# Mutating a helical minibinder against a bacterial heme-binding protein

The target, a Gammaproteobacteria heme-binding protein sequence: MELARDIATEAVLACRQDGYQVSAVVVDRHGLTRVALRDDGAARFTLEIAERKANMTVMAWTDSGQFRQSRADIRPELNHIDGLIVMDGGVKILSGGYNLGAVGVSGAPGGEKDAACARKVLENLNERIEFAID

The starting minibinder, 94 residues long: GVKEVQPMMFEFRDLYQEGNVEGLEKFGDEFVKAAAGSFSKKKLDDFRKTMNELIELLKKEKKDEKKLDEKRMKIINFLFDLLAAEAKKELENQ

Predicted complex (target, then binder):
Amino acid sequence: MELARDIATEAVLACRQDGYQVSAVVVDRHGLTRVALRDDGAARFTLEIAERKANMTVMAWTDSGQFRQSRADIRPELNHIDGLIVMDGGVKILSGGYNLGAVGVSGAPGGEKDAACARKVLENLNERIEFAID
Amino acid sequence: GVKEVQPMMFEFRDLYQEGNVEGLEKFGDEFVKAAAGSFSKKKLDDFRKTMNELIELLKKEKKDEKKLDEKRMKIINFLFDLLAAEAKKELENQ
């Protein structure tokens, strides 16, 4: 999908502007990967980590950084589940309150910096996201 | 186990987003069965109360979005409690 491609691309480019090389992964509302992009200098495992952050976000119906703080009590158990990682860097994609999926970013020096790249992109693309069809 | 609970996360999401009240009632029964070995009776009763409140909010002609979001997140938290309990059991059976 063009929108998912643009979200992933713009997240990578947003992090580049801050001096970071990252991977960005966009998943649909069921956690199925739509687009996975790794910047030229992003470390090999950033793709997997970005995907896990996105999946955590979709499953929690909340940004992964917020979930990490609010459910610290089960963080150890959940981090043992394949495909999930309780780390900041996943941001939900909503249209009118409906969960359309998530974007996960990995490779910046801190998950909050990963998430900031994604939030800037989602703000810039807000109109296109609001017109996304179910 | 974990692989049985994970699909329930997406099932709830789809039923909630569709406003499928009848499906949510059946989902509640499925959850109670899955959680019976892990949750206390009080916790199961709390889940039932929260689900009933969510369903009643969905039936209203004018939706109270703030209360809906609150109840939805409580149900999601019950689901994560069960998921964590199942993950703990799997780690103990290594």

The target site includes helical residues Met56, Met59, Ala60, Phe67, Glu77 and Leu78, loop residues Arg29, His30, Trp61, Arg71 and Ile81, and strand residues Tyr98 and Asn99. The binder meets it with helices 1 and 4.

All structures here are modeled rather than measured, so every binding effect is a prediction. Each design mutates the binder and is compared with the best design so far, initially the starting one.

## Q17I/R72Q

What does Q17I/R72Q do to predicted binding?

Nothing notable; it holds steady. In helix 1, Ile17 lies against target Trp61 as glutamine did. In helix 4, Gln72 only grazes that ring, and binder Tyr16 loses it. Some loosening around the tryptophan seems tolerable. The starting design stays.

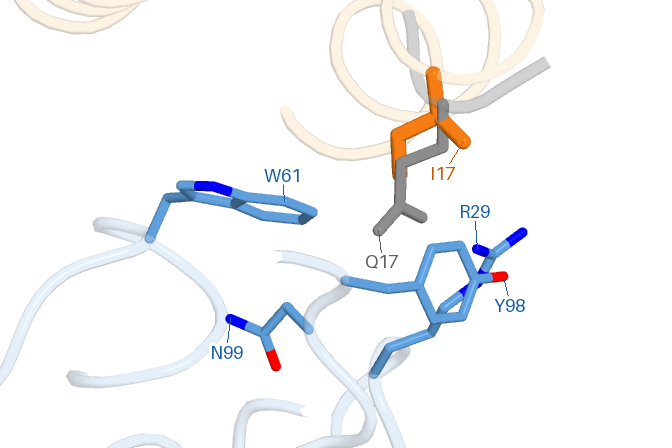
Q17I near target Arg29, Trp61, Tyr98 and Asn99, with the old side chain gray, the new one orange and target residues blue. Throughout, dashed lines are the polar contacts of just the one model drawn; some don't hold up in repeat predictions, and the text doesn't count them.

## D81Q/K88T

After D81Q/K88T, does predicted binding go down?

Yes, it goes down, and the model cannot place the binder reliably. In helix 4, Asp81 had formed a salt bridge with target Arg71, while Lys88 only brushed target Glu77. Neutral glutamine cannot replace that charge pairing, a plausible cause.

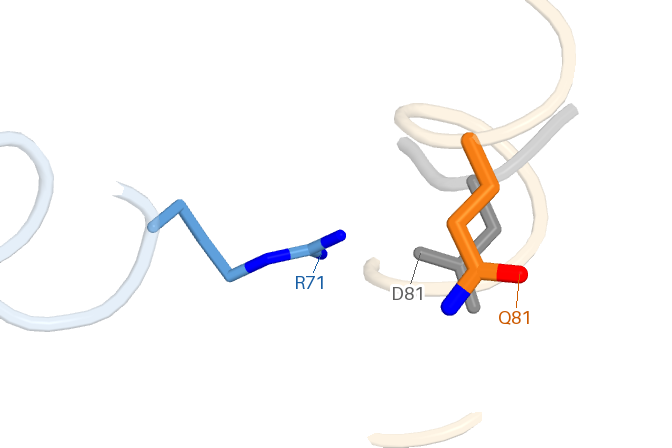
D81Q beside target Arg71.

## M9V/L83V

Which verdict describes the predicted binding consequence of M9V/L83V?

None. Val9 in helix 1 keeps methionine's contact with target Met59. In helix 4, the shorter Val83 hardly reaches target Leu78 and Ile81, where leucine sat snugly. The trimming appears tolerated, but neither mutation is kept.

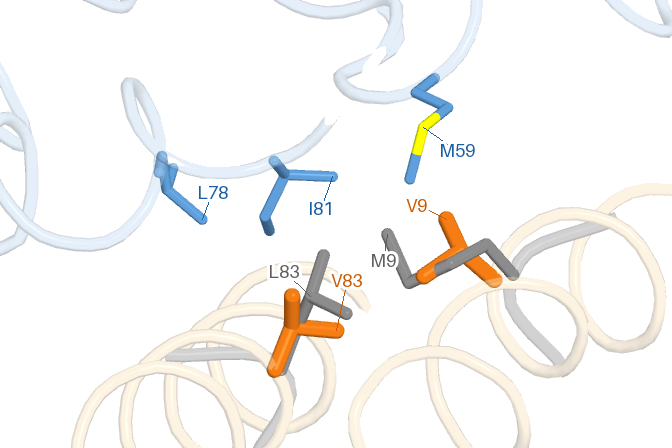
L83V and M9V with target Met59, Leu78 and Ile81.

## R72N/D81Q

Up, down or flat: how does R72N/D81Q affect predicted binding?

Down, with no trustworthy binding arrangement. The binder gives up the arginine resting on target Trp61 and the aspartate paired with target Arg71. Both designs containing D81Q decline, which casts suspicion on the lost charge without isolating it.

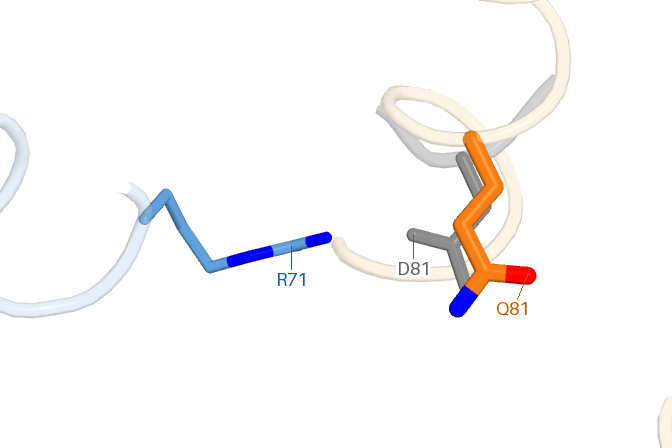
D81Q and target Arg71.

## Y16H/F80Y

What does Y16H/F80Y do to predicted binding?

It weakens it, leaving the binder's placement uncertain. Tyr16 in helix 1 had leaned on target Trp61. Phe80 in helix 4 had filled a hydrophobic pocket of target Met56, Met59, Ala60, Phe67 and Leu78. A hydroxyl may be costly to bury there, though the smaller His16 could also contribute.

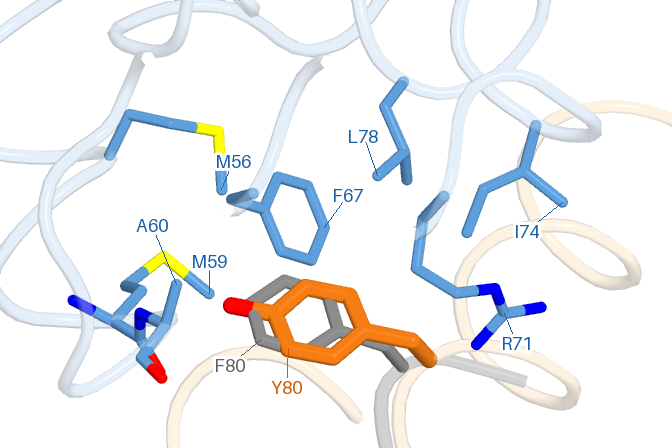
F80Y among target Met56, Met59, Ala60, Phe67, Ile74 and Leu78.

## M73L/A87S

Following M73L/A87S, does predicted binding drop?

No, it stays level. In helix 4, Leu73 loses methionine's faint contact with target Ala60 and Trp61. Ser87 remains against target Glu77 and Ile81 and adds a hydrogen bond to the Glu77 backbone. That bond may merely repay the cost of taking a hydroxyl out of water. The starting design remains the reference.

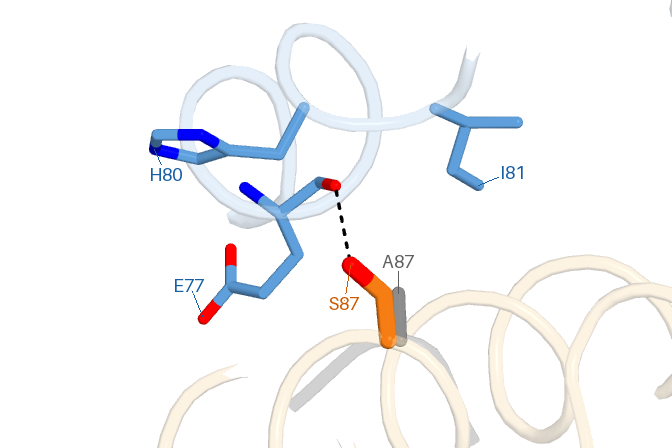
A87S near target Glu77, His80 and Ile81.

## M9F/F10Y

What is the predicted binding consequence of M9F/F10Y?

Improvement, and a large one. In helix 1, Phe9 takes over the contact with target Met59. Tyr10 retains target His30 and Met59 and also reaches Arg29, while binder Arg13 gains target Asn99. An aromatic face suits methionine, and a hydroxyl may suit the polar loop, but the credit belongs to the pair. This becomes the best design so far.

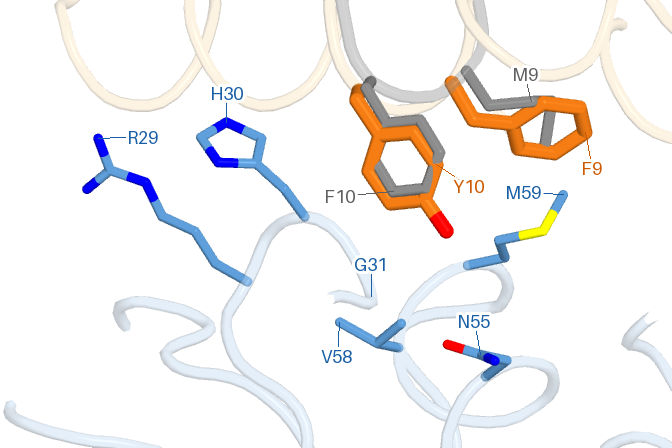
F10Y and M9F with target Arg29, His30, Val58 and Met59.

## F9L/A87V

Does F9L/A87V send predicted binding up, down or leave it flat?

Down. Leu9 still meets target Met59, and Val87 meets target Glu77 and Ile81 as alanine did. Binder Tyr10 slips off target Arg29, while binder Gln6 gains Met59. Leucine may cover the methionine less well than a ring, but these similar contacts explain little.

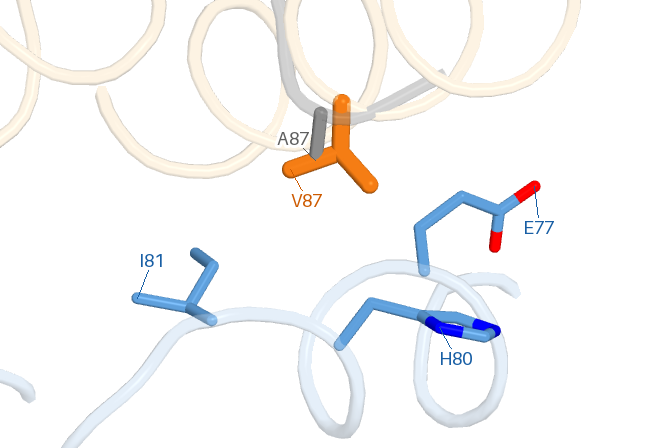
A87V beside target Glu77, His80 and Ile81.

## Q6F/F9Y

What does Q6F/F9Y do to predicted binding?

It weakens it sharply. In helix 1, Phe6 settles onto target Met59, Ile81 and Leu84, which glutamine only skimmed, and Tyr9 hydrogen-bonds to the Met59 backbone. However, binder Tyr10 loses target Arg29 and Met59, and binder Arg13 loses target Asn99. The added bulk may push helix 1 out of position.

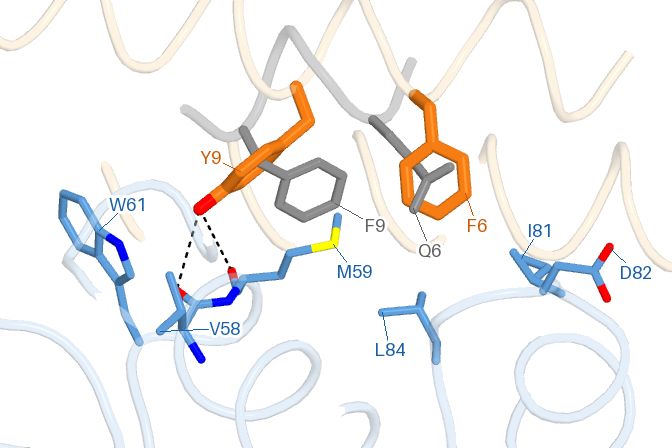
Q6F and F9Y near target Val58, Met59, Ile81 and Leu84.

## Y10F/Q17N

After Y10F/Q17N, does predicted binding go down?

Yes, it goes down. Phe10 trades target Arg29 for Val58. Gln17 had rested against target Trp61 and Tyr98 and hydrogen-bonded to the Asn99 backbone; asparagine, one carbon shorter, only grazes Trp61. Lost reach, the missing hydroxyl or both could be responsible.

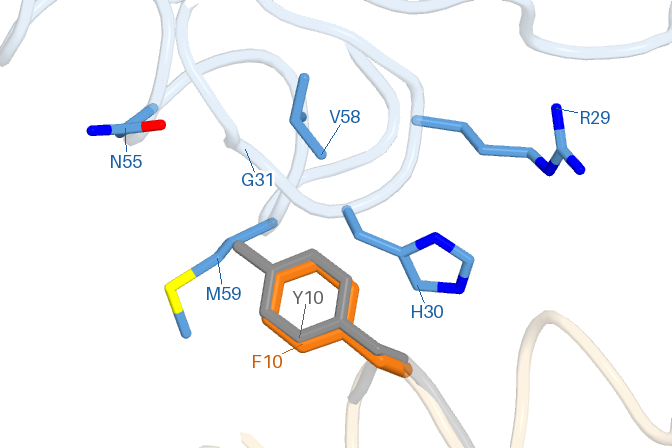
Y10F with target Arg29, His30, Val58 and Met59.

## R72G/F80I

Which verdict describes the predicted binding consequence of R72G/F80I?

Decline. Gly72 has no side chain to lay on target Trp61. Ile80 keeps target Ala60 and Phe67 but no longer reaches Met56, Met59 or Leu78. The pocket is probably underfilled, and glycine may also loosen helix 4.

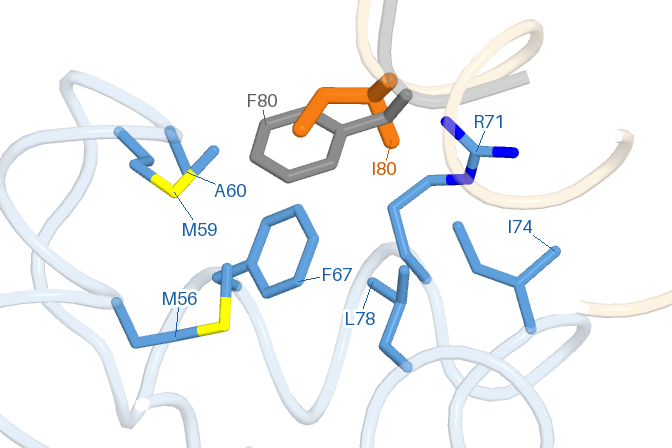
F80I among target Met56, Met59, Ala60, Phe67 and Leu78.

## Y10F/I76K

Up, down or flat: how does Y10F/I76K affect predicted binding?

Down. Phe10 loses target Arg29 and Met59 while gaining Val58. In helix 4, Lys76 exchanges isoleucine's packing on target Trp61 for a hydrogen bond to the Ala60 backbone. Binder Asp14 also lets go of target His30, and binder Arg13 sits near the similarly charged target Arg29. The new bond apparently cannot offset these changes.

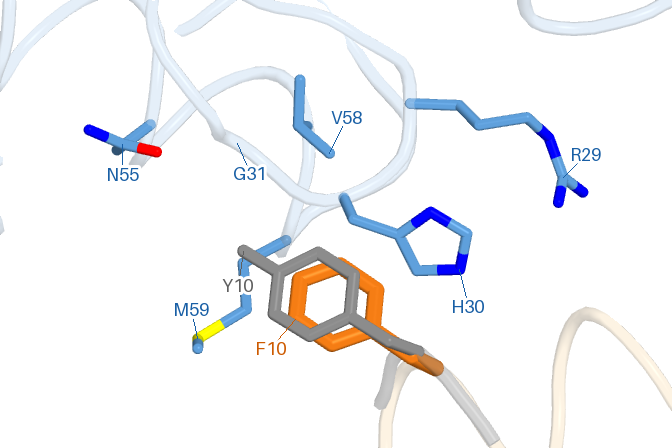
Y10F near target Arg29, His30, Val58 and Met59.

## F9R/F80Q

What does F9R/F80Q do to predicted binding?

It weakens it greatly, and no dependable complex emerges. Charged arginine replaces the ring on target Met59, and polar glutamine replaces the ring in the pocket by target Phe67 and Leu78. Both likely suit these greasy surfaces poorly.

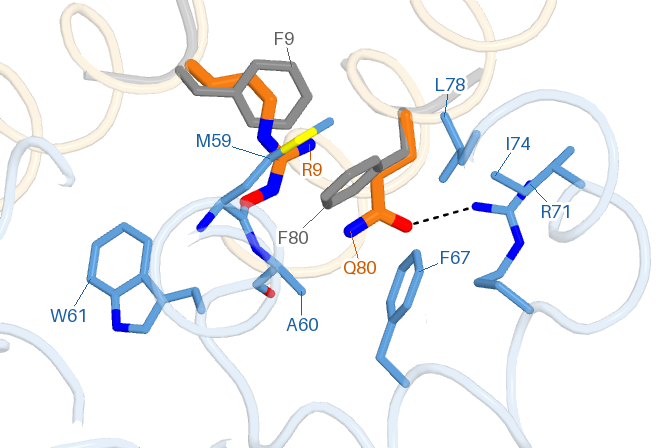
F80Q and F9R with target Met59, Ala60, Phe67 and Leu78.

## Q17M/K88I

With Q17M/K88I, does predicted binding fall?

Yes, it falls. Met17 preserves contact with target Trp61 and Tyr98 but has no amide to bond with the Asn99 backbone. Ile88 presses on target Glu77, putting a nonpolar group where lysine offered an opposite charge. Either could matter, although position 17 tolerated isoleucine in the starting design.

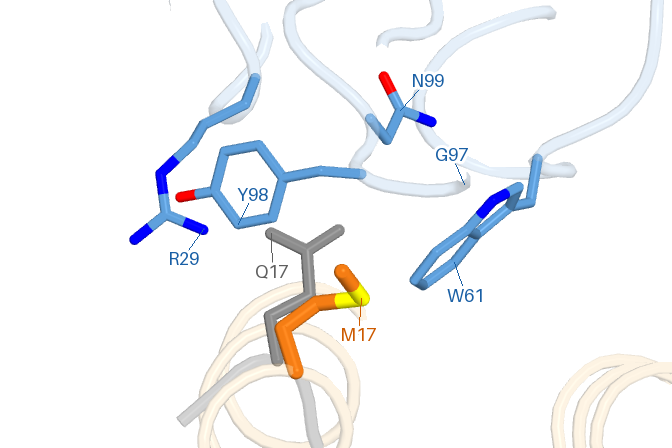
Q17M near target Trp61, Tyr98 and Asn99.

## Y10F/R72Q

What is the predicted binding consequence of Y10F/R72Q?

Decline. Phe10 again swaps target Arg29 for Val58, Gln72 scarcely meets target Trp61, and binder Gln17 loses its bond to target Asn99. R72Q was tolerated earlier, whereas each design with Y10F falls back. This suggests the hydroxyl helps, though it is never removed alone.

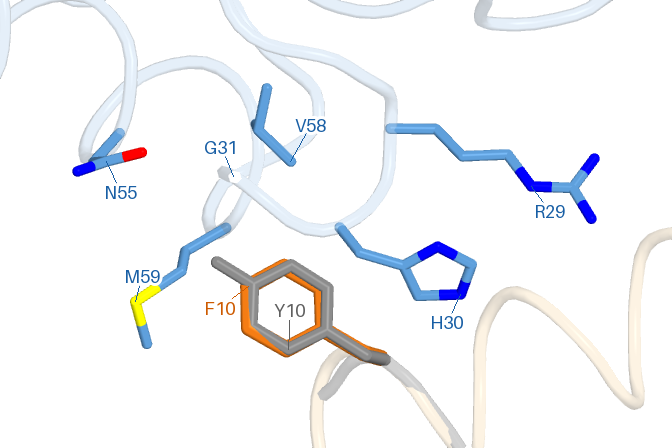
Y10F beside target Arg29, His30, Val58 and Met59.

## R13G/A87V

Does R13G/A87V send predicted binding up, down or leave it flat?

Up, by a wide margin. In helix 1, Arg13 had hydrogen-bonded to the backbone of target Arg29 and Val58 and lain against Arg29, Trp61 and Asn99. Glycine leaves only a slight touch on Trp61, and binder Tyr10 loses Arg29. Val87 keeps target Glu77 and Ile81, and binder Ala84 gains Glu77.

These contacts do not readily explain the gain. Removing a bulky positive side chain near target Arg29 may relieve crowding or repulsion. Valine may also contribute, although it appeared in a declining design with F9L. Both mutations carry forward in the new best design so far.

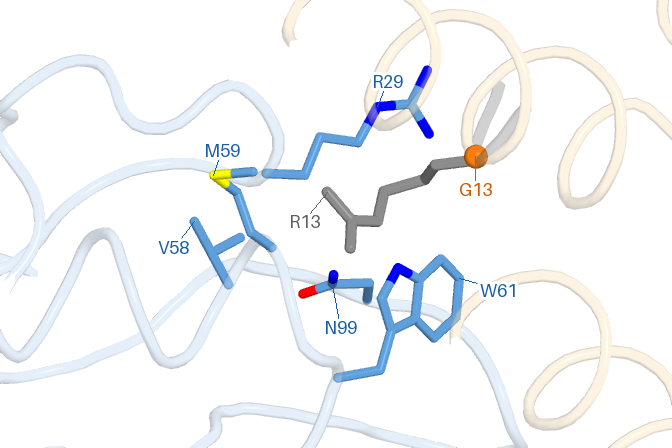
R13G with target Arg29, Val58, Trp61 and Asn99.

## I76H/L83Y

What does I76H/L83Y do to predicted binding?

It weakens it. His76 keeps target Trp61 but loses Ala60. Tyr83 adds target Met59 to leucine's contacts with Leu78 and Ile81. Elsewhere, binder Met73 leaves Trp61, and binder Asp81 lies near the similarly charged target Asp73. The more polar rings may fit here less well than aliphatic side chains.

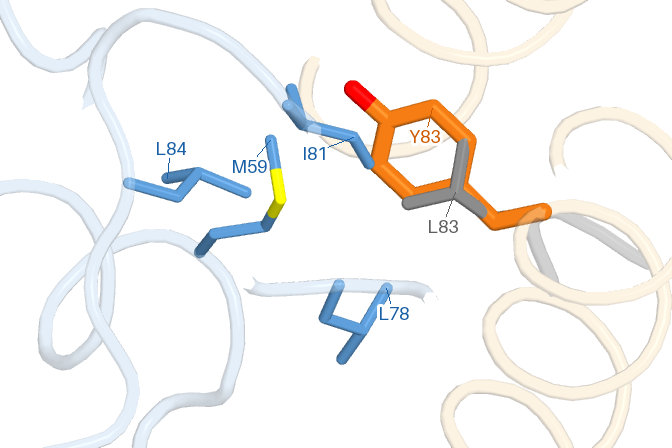
L83Y near target Met59, Leu78, Ile81 and Leu84.

## Y16K/L91K

After Y16K/L91K, does predicted binding go down?

Yes, it goes down. Lys16 still lies on target Trp61, and Lys91, late in helix 4, still meets target His80. Binder Gln17 loses Trp61 as binder Asp69 gains it. The contacts leave the cause unclear, though flexible, charged lysines may cover these rings less effectively.

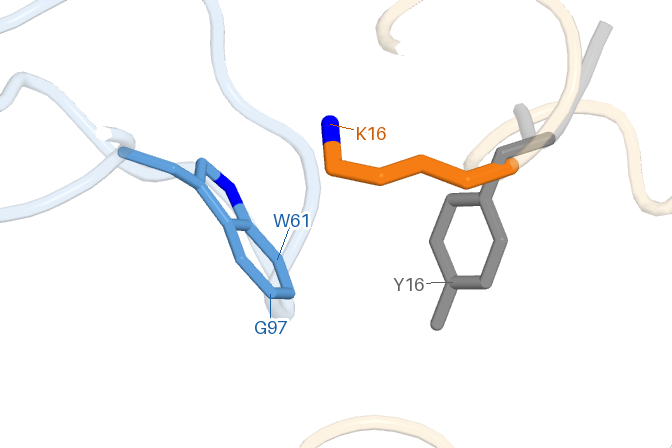
Y16K beside target Trp61 and Gly97.

## D14Q/F80I

Which verdict describes the predicted binding consequence of D14Q/F80I?

Decline, and a steep one. In helix 1, Gln14 keeps a hydrogen bond to target His30 but loses aspartate's packing there and its salt bridge with target Arg29. Ile80 touches only Phe67 in the target pocket that phenylalanine filled. Weakening the hold of both helices together probably explains the size of the drop.

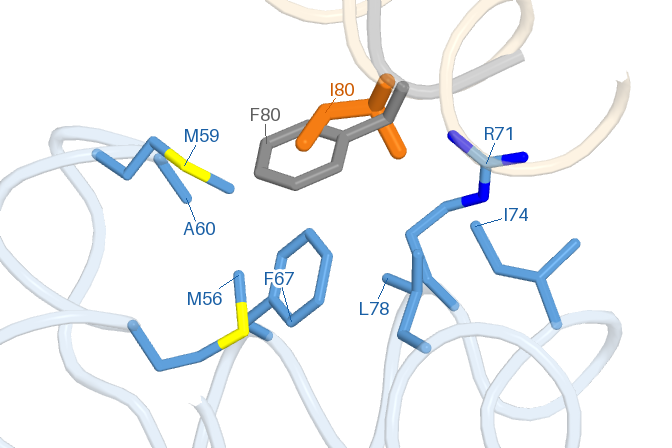
F80I with target Met56, Met59, Ala60, Phe67, Ile74 and Leu78.

## What the target wants from a binder

The best design overall carries M9F/F10Y/R13G/A87V. It is predicted to bind far better than the starting design, with a confidently modeled interface.

Its sequence: GVKEVQPMFYEFGDLYQEGNVEGLEKFGDEFVKAAAGSFSKKKLDDFRKTMNELIELLKKEKKDEKKLDEKRMKIINFLFDLLAAEVKKELENQ

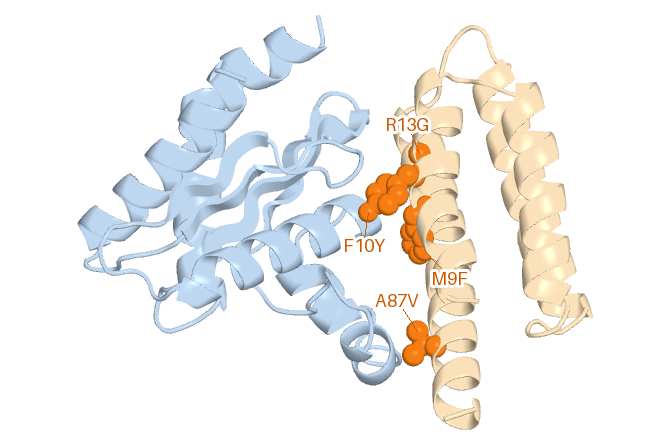
The final complex, with the target pale blue, the binder pale orange and side chains that differ from the start as orange spheres.

Because the mutations come in pairs, preferences at single positions are inferences. On binder helix 4, the predictions favor Phe80 in the hydrophobic pocket around target Met56, Met59, Phe67 and Leu78, with acidic Asp81 paired to target Arg71. Aliphatic side chains at binder positions 76, 83, 87 and 91 extend the interface from target Trp61 to Ile81 and His80.

On helix 1, the predictions favor Phe9 against target Met59, Tyr10 by target His30 and acidic Asp14 opposite target Arg29. Binder Tyr16 and Gln17 rest on target Trp61, with the glutamine's amide reaching the target Asn99 backbone. Glycine at binder position 13, introduced together with Val87, fares better than the original arginine.

The predictions argue against smaller or more polar replacements for binder Phe80, neutralizing either aspartate, and adding bulk at binder positions 6 and 9 together. They also give little reason to trade hydrophobic packing for an extra hydrogen bond.